A phenylalanine in the last helix of the target, flanked by a leucine and a glutamate, was the most distinctive residue of the site considered here. The target was an aryl-sulfate sulfotransferase from Alphaproteobacteria, possibly a single domain of it, and the binder was an antibody Fv. All structures, and all judgments of whether binding rose, fell or held, were computed rather than measured.

Target sequence: MAGNGLIKRSVNLFGHATSISLEPVFWRALKRAADEEGLPLNTLVARIDEARTTNLSSAIRVWLFERALGH

Starting design: VH: QVQLVESGPEMRKPGESLKISCKTSGYTDDLNFIAWVRQLPGKGLQWMGIINLVLRVARYHPSVQGHVTMSTDSSLTTAYLQWSSLKASDTGIYYCARLRKDGYYYTFIESWGQGTLVTVSS VL: DIQLTQSPDSLAVSLGERATINCKSSQSLFSSLFQKDALAWYQHKSGQPPKLLFFWASTRASGVSDRFSGSGSGTDFTLTIDNLQAEDVALYYCQHKLKYPWNFGQGTKLEIK

Predicted structure:
């Protein structure tokens, strides 16, 4: 579905379940990045959450952007 | 084979708005990065910034931050560069470009659009 | 910001001779992630878009004549054009991709003497 294909997932962050909605392409990119880092997806999301200064979904998009450019 | 087709030449007066485009084709499952590079009269190539059309994230060169906006269309295949208020000093040729992919990373510009001439004069 | 200074600003070289263009960076361009120097060279002929010549300092891009070579490391890089041909008349730019912003050098104009 164009633009409406958000997939909601629950992720445990610092002992709290957090609900994140992202388009499938972003979930695939996160999973790919987690595999390349040798990390569970939850661990990768927790690291992004810990370092962020914006809302989590925006921070994930920026993280994927910078990582793809080698940062 | 990735193709980048830019919109045609533009003539404007200072203070006017403008939106130019760069249509991408040949993209499939890659993150679609589009860089913008300009050449102003008597100057060399100048990096302006980069946008990822899939992630809808952009990063601007400090010299153009706040003066231009990078965006994409709903199909995430066309990159836009736009000004809300043009200056005469914006006159130049504007190129869109794609990065080569080295392993997991996008690195150097490899493919360029044909360029859009923007002329801003009284 | 990392600054790239090219030298000379312009040069004229006789057909069949060697042209040498230098690019100096204000700090090392060595990338520990890639274990290579994050520098590219571009050719920009009048009326055409720029063309990638070299990336990672010395890796030749597809379709680039073996008369061209890229060399150097750290802060000092060189583009060399042997057996200069008329079609080599262009502006030449180095660009780094180490730390944002990814600035170009100021350019070098190559002409036939």
């Amino acid at each position: 579905m164009a633009g409406n294909g958000l997939i909601k997932r629950s992720v445990n962050l610092f002992g709290h379940a957090t609900s994140i909605s992202l388009e499938p392409v972003f979930w695939r990119a996160l999973k790919r990045a987690a595999d390349e880092e040798g990390l569970p997806l939850n661990t990768l999301v927790a690291r992004i959450d810990e370092a962020r200064t914006t809302n989590l979904s925006s921070a994930i998009r920026v993280w994927l952007f910078e990582r793809a450019l080698g940062h | 084979q990735v193709q980048l087709v830019e919109s045609g030449p533009e003539m404007r007066k200072p203070g006017e708005s403008l939106k130019i485009s760069c249509k991408t084709s040949g993209y499939t499952d890659d993150l679609n990065f589009i860089a913008w590079v300009r050449q102003l009269p008597g100057k060399g190539l100048q990096w302006m910034g980069i946008i990822n059309l899939v992630l809808r994230v952009a990063r601007y060169h400090p010299s153009v931050q706040g003066h231009v906006t990078m965006s994409t269309d709903s199909s995430l295949t066309t990159a836009y560069l736009q000004w809300s208020s043009l200056k005469a000093s914006d006159t130049g040729i504007y190129y869109c470009a794609r990065l080569r992919k080295d392993g997991y990373y996008y690195t150097f510009i490899e493919s360029w659009g044909q360029g859009t001439l923007v002329t801003v004069s009284s | 910001d990392i600054q790239l200074t090219q030298s000379p600003d312009s040069l004229a070289v006789s057909l069949g001779e060697r042209a040498t263009i230098n690019c100096k960076s204000s700090q090392s361009l060595f990338s520990s992630l890639f274990q290579k120097d994050a520098l590219a060279w571009y050719q920009h002929k009048s009326g055409q878009p720029p063309k990638l010549l070299f990336f990672w300092a010395s890796t030749r891009a597809s379709g680039v004549s073996d008369r061209f070579s890229g060399s150097g490391s750290g802060t000092d890089f060189t583009l060399t054009i042997d057996n200069l041909q008329a079609e080599d008349v262009a502006l030449y730019y180095c660009q780094h991709k180490l730390k944002y912003p990814w600035n170009f050098g100021q350019g070098t104009k190559l002409e036939i003497k």

Binder residues carry the prefix H: or L: for the heavy or light chain, and target residues carry none. Numbering is sequential along each chain and follows no antibody scheme. Each variant was made from, and compared with, the best design up to that point, called the baseline.

In the starting model that phenylalanine, F65, was surrounded by H:F33 of CDR-H1 and by H:N52, H:L55, H:V57 and H:R59 of CDR-H2. Salt bridges joined H:R56 to E23 and H:R59 to E66. CDR-H3 met E36 and the end of the last helix, while the light chain lay against L69 and the terminal G70 and H71.

Once H:L55->Y and H:Y105->L were introduced, the predicted interaction with the target weakened sharply. H:L55 had rested in a hydrophobic patch formed by F26, L64 and F65, and H:Y105, in CDR-H3, had lain against R67 and G70. The variant could not be placed reliably, so its contacts were unknown. A hydroxyl may have been costly to bury in the patch, or leucine may have replaced the flat ring poorly, but the two effects could not be separated.

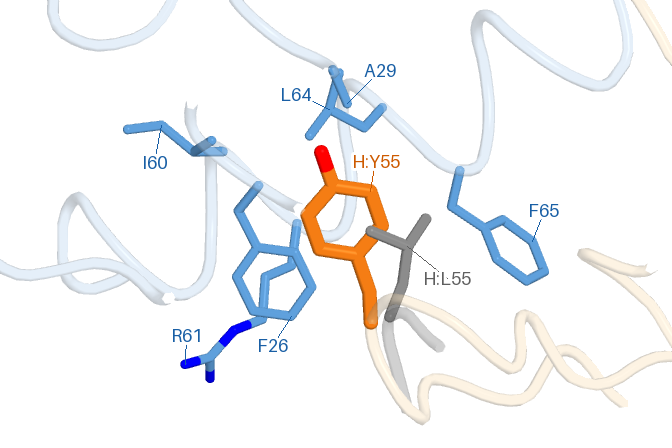
H:L55->Y overlaid on the baseline pose near F26, L64 and F65, with the old side chain in gray, the new one in orange and target residues in blue. These views use one predicted model apiece and draw its polar contacts as dashes; some don't hold up in repeat predictions, and the text doesn't count them.

The variant carrying H:V57->I and H:Y105->G was assessed, and the computed verdict was strongly detrimental. H:V57 had touched R61, V62 and F65, and no dependable pose emerged after the change. Isoleucine adds only one carbon, whereas glycine removes the whole side chain that covered R67 and G70 and loosens the backbone. The glycine was therefore the likelier cause, although it was not tested alone.

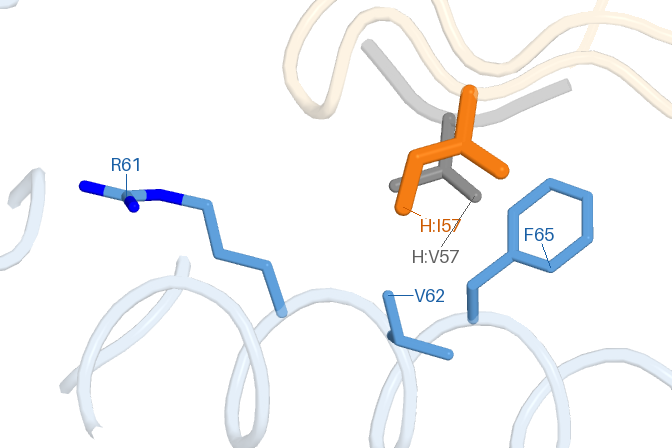
H:V57->I beside R61, V62 and F65.

When H:L31->Q was made in CDR-H1, predicted binding stayed put. The leucine had only grazed A68, and the glutamine settled more fully against it. That closer contact brought no evident benefit, which suggested a peripheral position able to accept a polar side chain. The starting design remained the baseline.

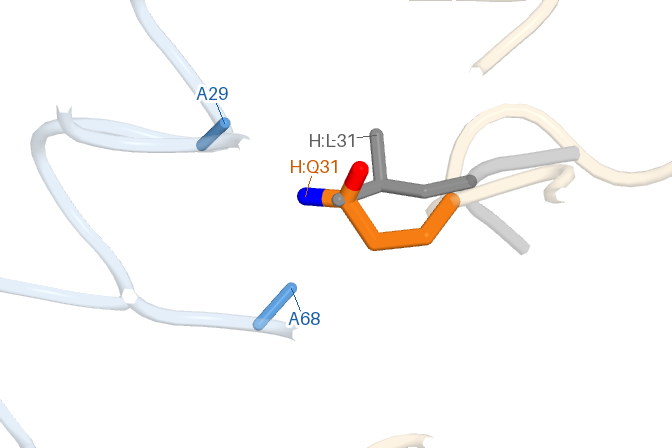
H:L31->Q with A29 and A68.

For the variant combining H:L31->I and H:F33->L, modelled binding was far weaker than that of the baseline. Unlike the marginal H:L31, H:F33 had spanned F65, A68 and L69 along one face of the helix. The variant had no well-defined position on the target, and the earlier contacts pointed to the lost ring as the more probable reason.

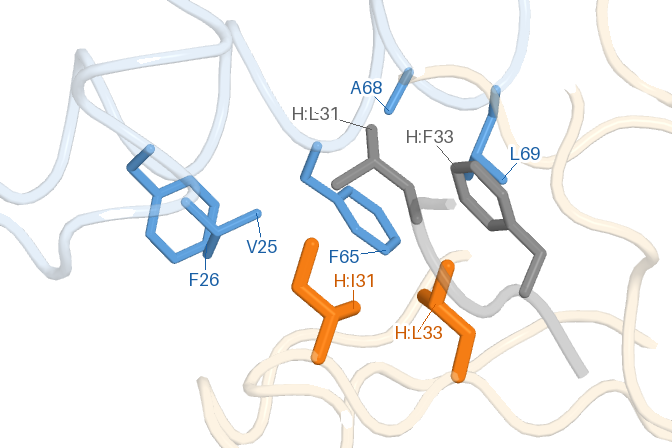
H:F33->L and H:L31->I with V25, F26, F65, A68 and L69.

Once H:F33->L was introduced alone, the predicted interaction again weakened greatly. No trustworthy pose was found, and this mutation was thus sufficient to account for the preceding loss. Leucine is hydrophobic too, so the position appeared to need something more, plausibly a broad aromatic face that could meet F65 while also covering A68 and L69.

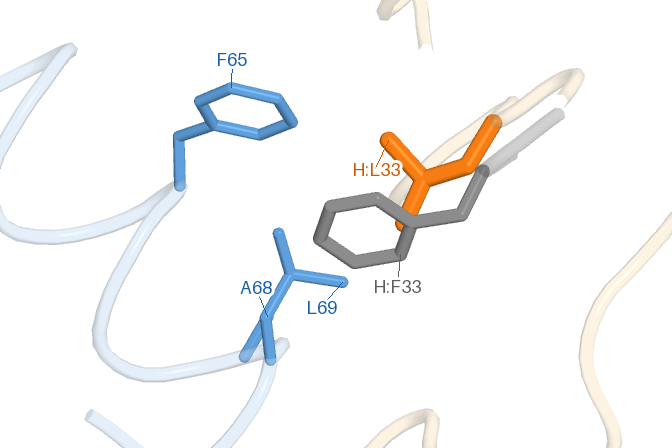
H:F33->L facing F65, A68 and L69.

The pairing of H:V57->A with H:L99->R was computed to be severely detrimental. Alanine shortened a side chain that had reached R61, V62 and F65, while arginine put a long, charged group in CDR-H3 where leucine had just brushed the nonpolar L69. Lost packing or a poorly solvated charge could each have been responsible, and the complex was too uncertain to distinguish them.

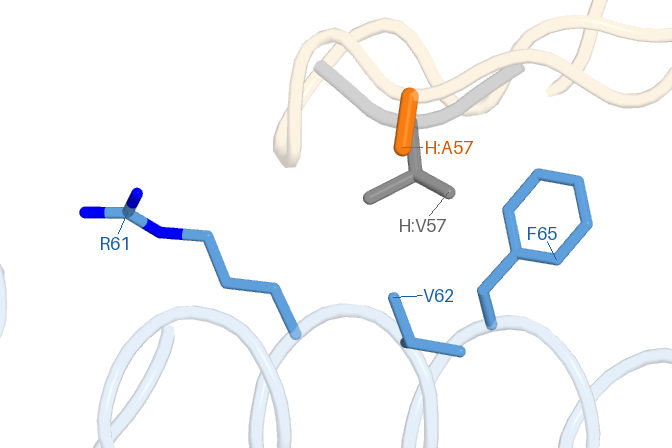
H:V57->A overlaid on the baseline pose near R61, V62 and F65.

When H:V57->K was made by itself, predicted binding went down steeply. The valine's contacts with R61, V62 and F65 gave way to no reliable arrangement at all. A lysine there would presumably have held its positive charge near that of R61, among nonpolar neighbours unable to compensate for it.

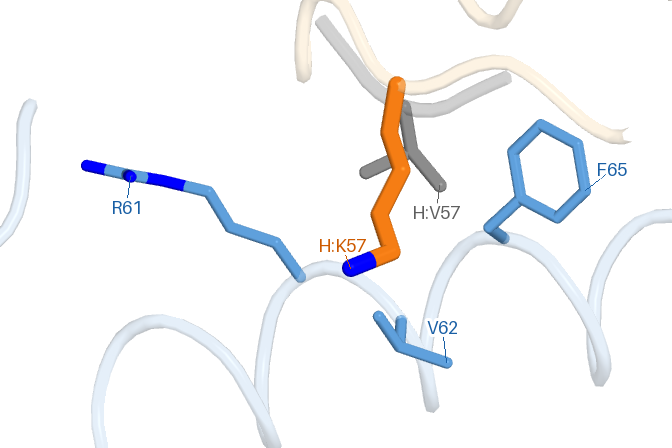
H:V57->K superimposed on the baseline pose, with R61, V62 and F65.

The next variant carried H:L55->F and H:Y104->K, and its predicted binding was stronger than that of the baseline. H:F55 kept the leucine's contacts with F26, L64 and F65 and extended to V25 and A29, filling more of the hydrophobic patch between the two helices. In CDR-H3, H:Y104 had leaned on E36, whereas H:K104 lay near the similarly charged R67. Elsewhere, L:F34 met G70, and L:Y100 packed against E66 and hydrogen-bonded to it, while H:R56 lost its salt bridge to E23 and H:V57 drew away from R61. The new ring offered the more obvious explanation, but neither mutation was isolated. Both were carried into the new baseline.

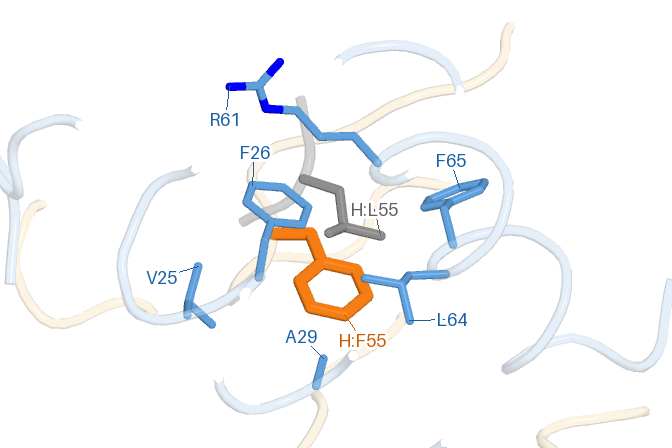
H:L55->F among V25, F26, A29, L64 and F65.

Once H:Y106->G was introduced into CDR-H3, the modelled interaction became much weaker. The tyrosine had rested on A68, and its backbone had formed a hydrogen bond with the backbone of that residue. Glycine can make the same bond in principle, yet the variant could not be positioned with confidence. The side chain may have held the loop in the shape that the bond required.

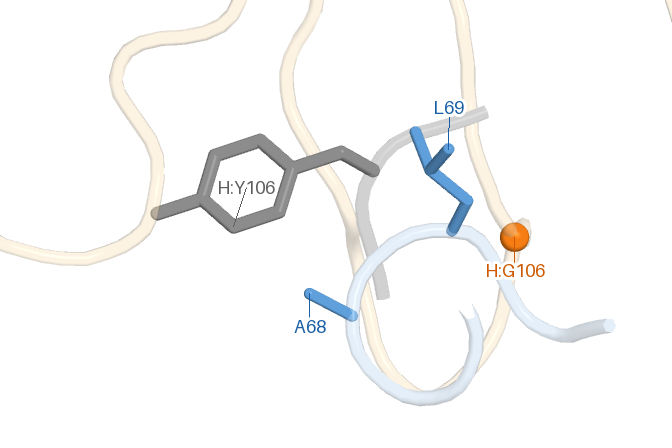
H:Y106->G overlaid on the baseline pose beside A68 and L69.

The H:Y105->F variant was evaluated, and the computed effect was inconsequential. Phenylalanine lay against R67 and G70 just as tyrosine had, so the hydroxyl appeared dispensable. This agreed with a role for the ring, which the earlier paired mutations to leucine and glycine had suggested without proving. The baseline kept its tyrosine.

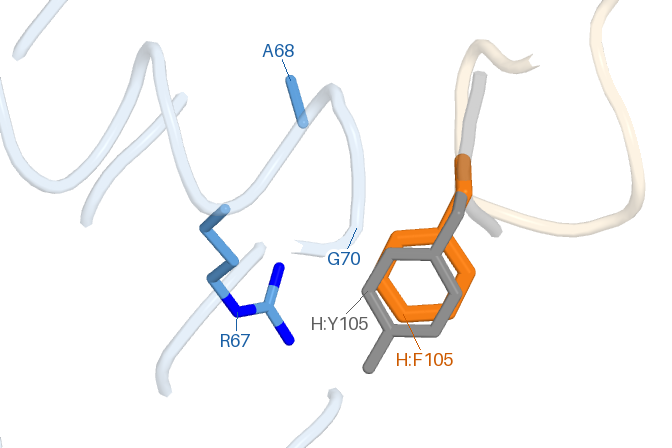
H:Y105->F with R67, A68 and G70.

When L:Y100->L was made in CDR-L3, predicted binding went up. The tyrosine had touched E66 and H71 and hydrogen-bonded to E66, whereas leucine retained only the contact with H71. Around it, however, L:K97 gained a backbone hydrogen bond to H71, L:W102 also hydrogen-bonded to H71, and H:I50 reached F65, although a salt bridge between H:D30 and R32 was lost. The smaller side chain may have let the target's terminus settle more closely against the loop. This variant became the baseline.

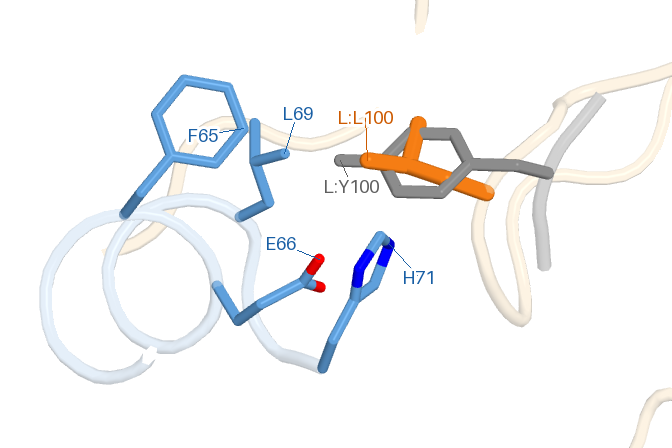
L:Y100->L near F65, E66, L69 and H71.

For the L:L33->Y variant, expected binding was on par with that of the baseline. The leucine, in CDR-L1, had rested on G70, but the tyrosine found no lasting contact with the target. The salt bridge from H:D30 to R32 returned and H:I50 left F65. These shifts may have offset one another or simply mattered little, and the mutation was not kept.

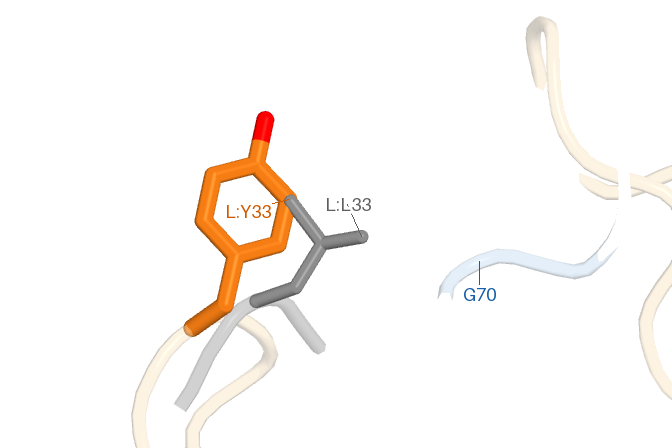
L:L33->Y and the target's G70.

Once H:V57->L was introduced, the predicted interaction strengthened. In the baseline the valine by then touched only F65, and the longer leucine reached R61 as well. It probably lay along the aliphatic part of the arginine, supplying reach without the positive charge that lysine had brought. The mutation was carried forward into the baseline.

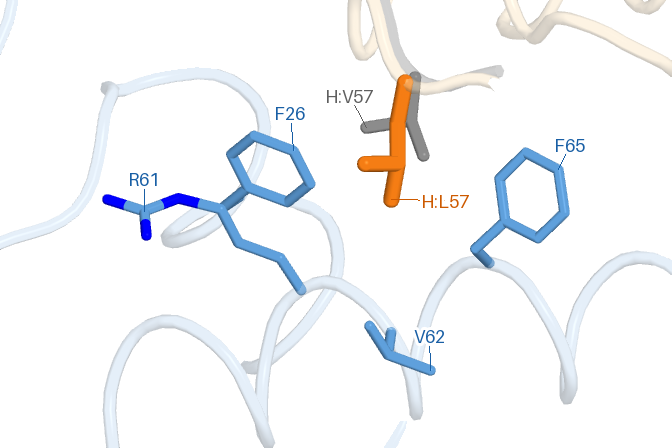
H:V57->L among F26, R61, V62 and F65.

The computed verdict on L:L33->Q was neutral. Where leucine had packed against G70, glutamine only skimmed G70 and H71, and a salt bridge that H:K104 made with E36 in the baseline disappeared. Together with the tyrosine result, this suggested that L:L33 contributed little. The baseline was unchanged.

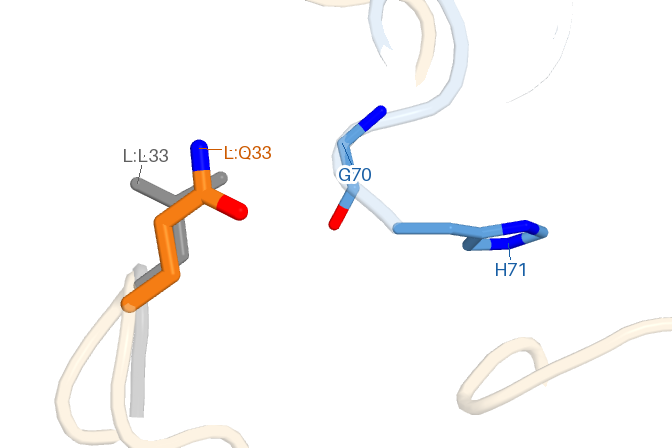
L:L33->Q beside G70 and H71.

When H:N52->A and H:L57->F were made together in CDR-H2, predicted binding held steady. Alanine preserved the asparagine's contact with F65, and phenylalanine added F26 and V62 to the leucine's contacts with R61 and F65. H:K104 meanwhile ceased to pack against E36. The wider footprint gave no net gain, though opposing effects of the two mutations could not be excluded, and neither was retained.

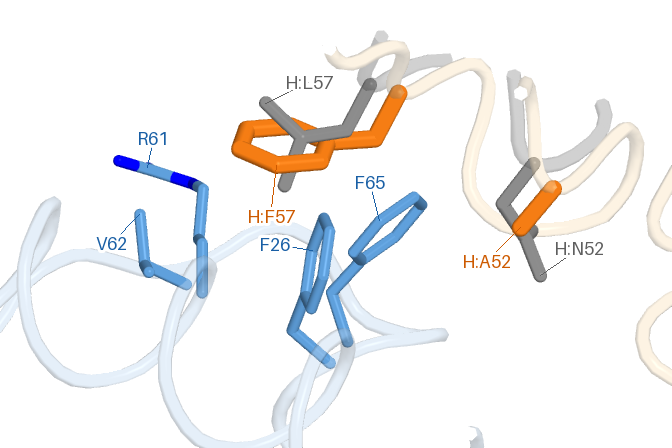
H:L57->F and H:N52->A with F26, R61, V62 and F65.

In the case of H:L57->Q, modelled binding was comparable to that of the baseline. Glutamine maintained the contacts with R61 and F65 and also touched F26, while the salt bridge from H:K104 to E36 was lost. Tolerance of an amide implied that the position depended less on strict hydrophobicity than on sufficient length without a positive charge. Leucine stayed in place.

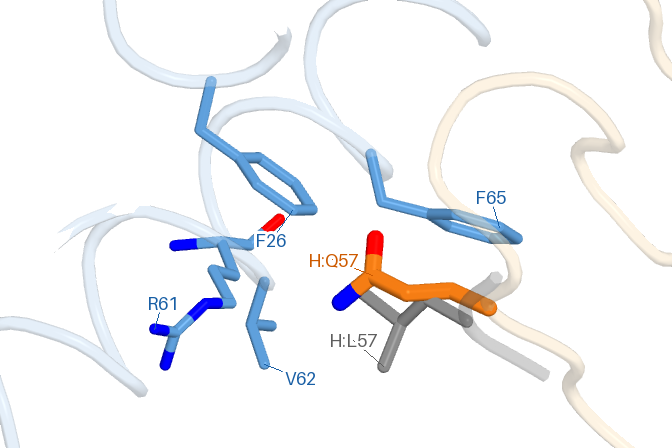
H:L57->Q near F26, R61, V62 and F65.

Once H:L31->W and H:L57->F were introduced, the predicted interaction weakened. Each new ring made more contact than the leucine it replaced: H:W31 lay against L64 and A68, and H:F57 against F26, R61, V62 and F65. H:F55, however, lost its hold on L64 and F65, as though crowded out by its enlarged neighbours. Since H:F57 had been tolerated alongside H:A52, the tryptophan or the combined bulk was the likelier cause. The pair was discarded.

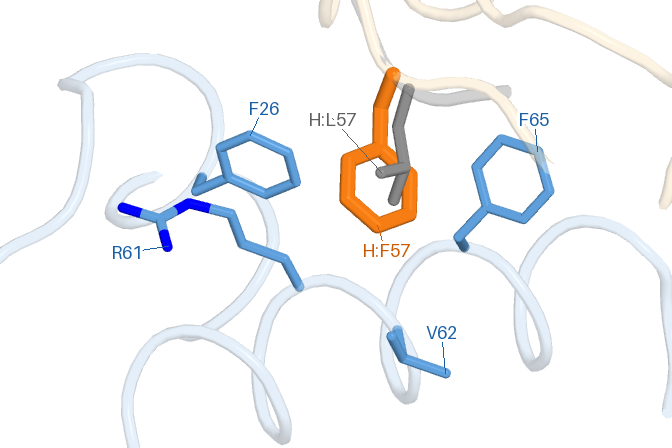
H:L57->F among F26, R61, V62 and F65.

H:Y105->F was assessed again on the current baseline, and its computed effect was negligible. The ring still covered R67 and G70 without the hydroxyl, so the intervening mutations had apparently not altered what this position required. The tyrosine was retained.

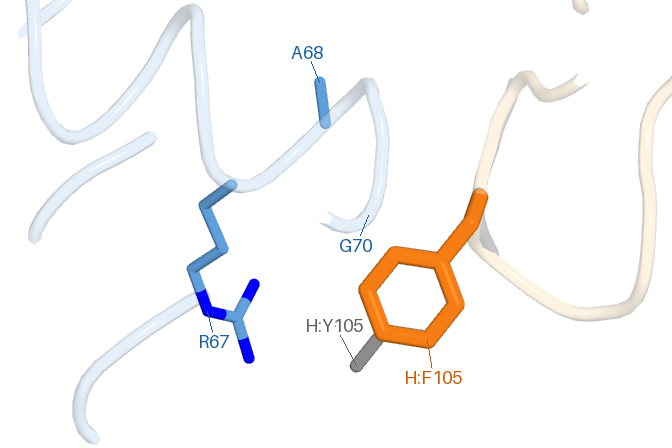
H:Y105->F beside R67, A68 and G70.

The best design overall therefore carried H:L55->F, H:V57->L, H:Y104->K and L:Y100->L. It was predicted to bind far better than the starting design, and its interface was modelled with confidence.

Final design: VH: QVQLVESGPEMRKPGESLKISCKTSGYTDDLNFIAWVRQLPGKGLQWMGIINLVFRLARYHPSVQGHVTMSTDSSLTTAYLQWSSLKASDTGIYYCARLRKDGKYYTFIESWGQGTLVTVSS VL: DIQLTQSPDSLAVSLGERATINCKSSQSLFSSLFQKDALAWYQHKSGQPPKLLFFWASTRASGVSDRFSGSGSGTDFTLTIDNLQAEDVALYYCQHKLKLPWNFGQGTKLEIK

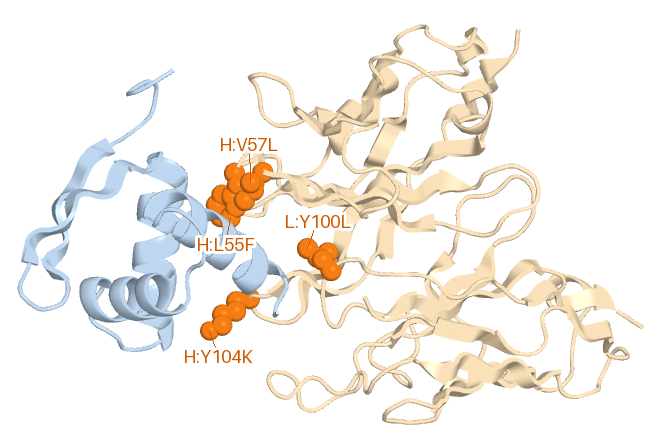
The whole final complex, with the target in pale blue, the binder in pale orange and the side chains that differ from the start as orange spheres.

Taken together, the predictions favored a binder that enclosed F65 and the nonpolar surface around it. They called for an aromatic ring at H:33, spanning F65, A68 and L69, and for an uncharged side chain at H:57 long enough to reach R61, with leucine and glutamine serving about equally. Phenylalanine at H:55 suited the patch formed by V25, F26, A29, L64 and F65, although its benefit was seen only together with H:K104. In the final model, salt bridges from H:D30 to R32, H:R59 to E66 and H:K104 to E36 bordered this core, but those to R32 and E36 came and went without tracking the outcome.

At the end of the helix, the predictions favored keeping H:Y106 with its backbone bond to A68, and accepted either tyrosine or phenylalanine at H:105. They preferred leucine to tyrosine at L:100, with L:K97 and L:W102 hydrogen-bonding to H71. L:33 was permissive, and H:31 accepted glutamine. The changes to avoid were a positive charge at H:57, leucine in place of the ring at H:33, glycine at H:106, and large rings at both H:31 and H:57. Removing the ring at H:105 was also suspect, though only on the evidence of paired mutations.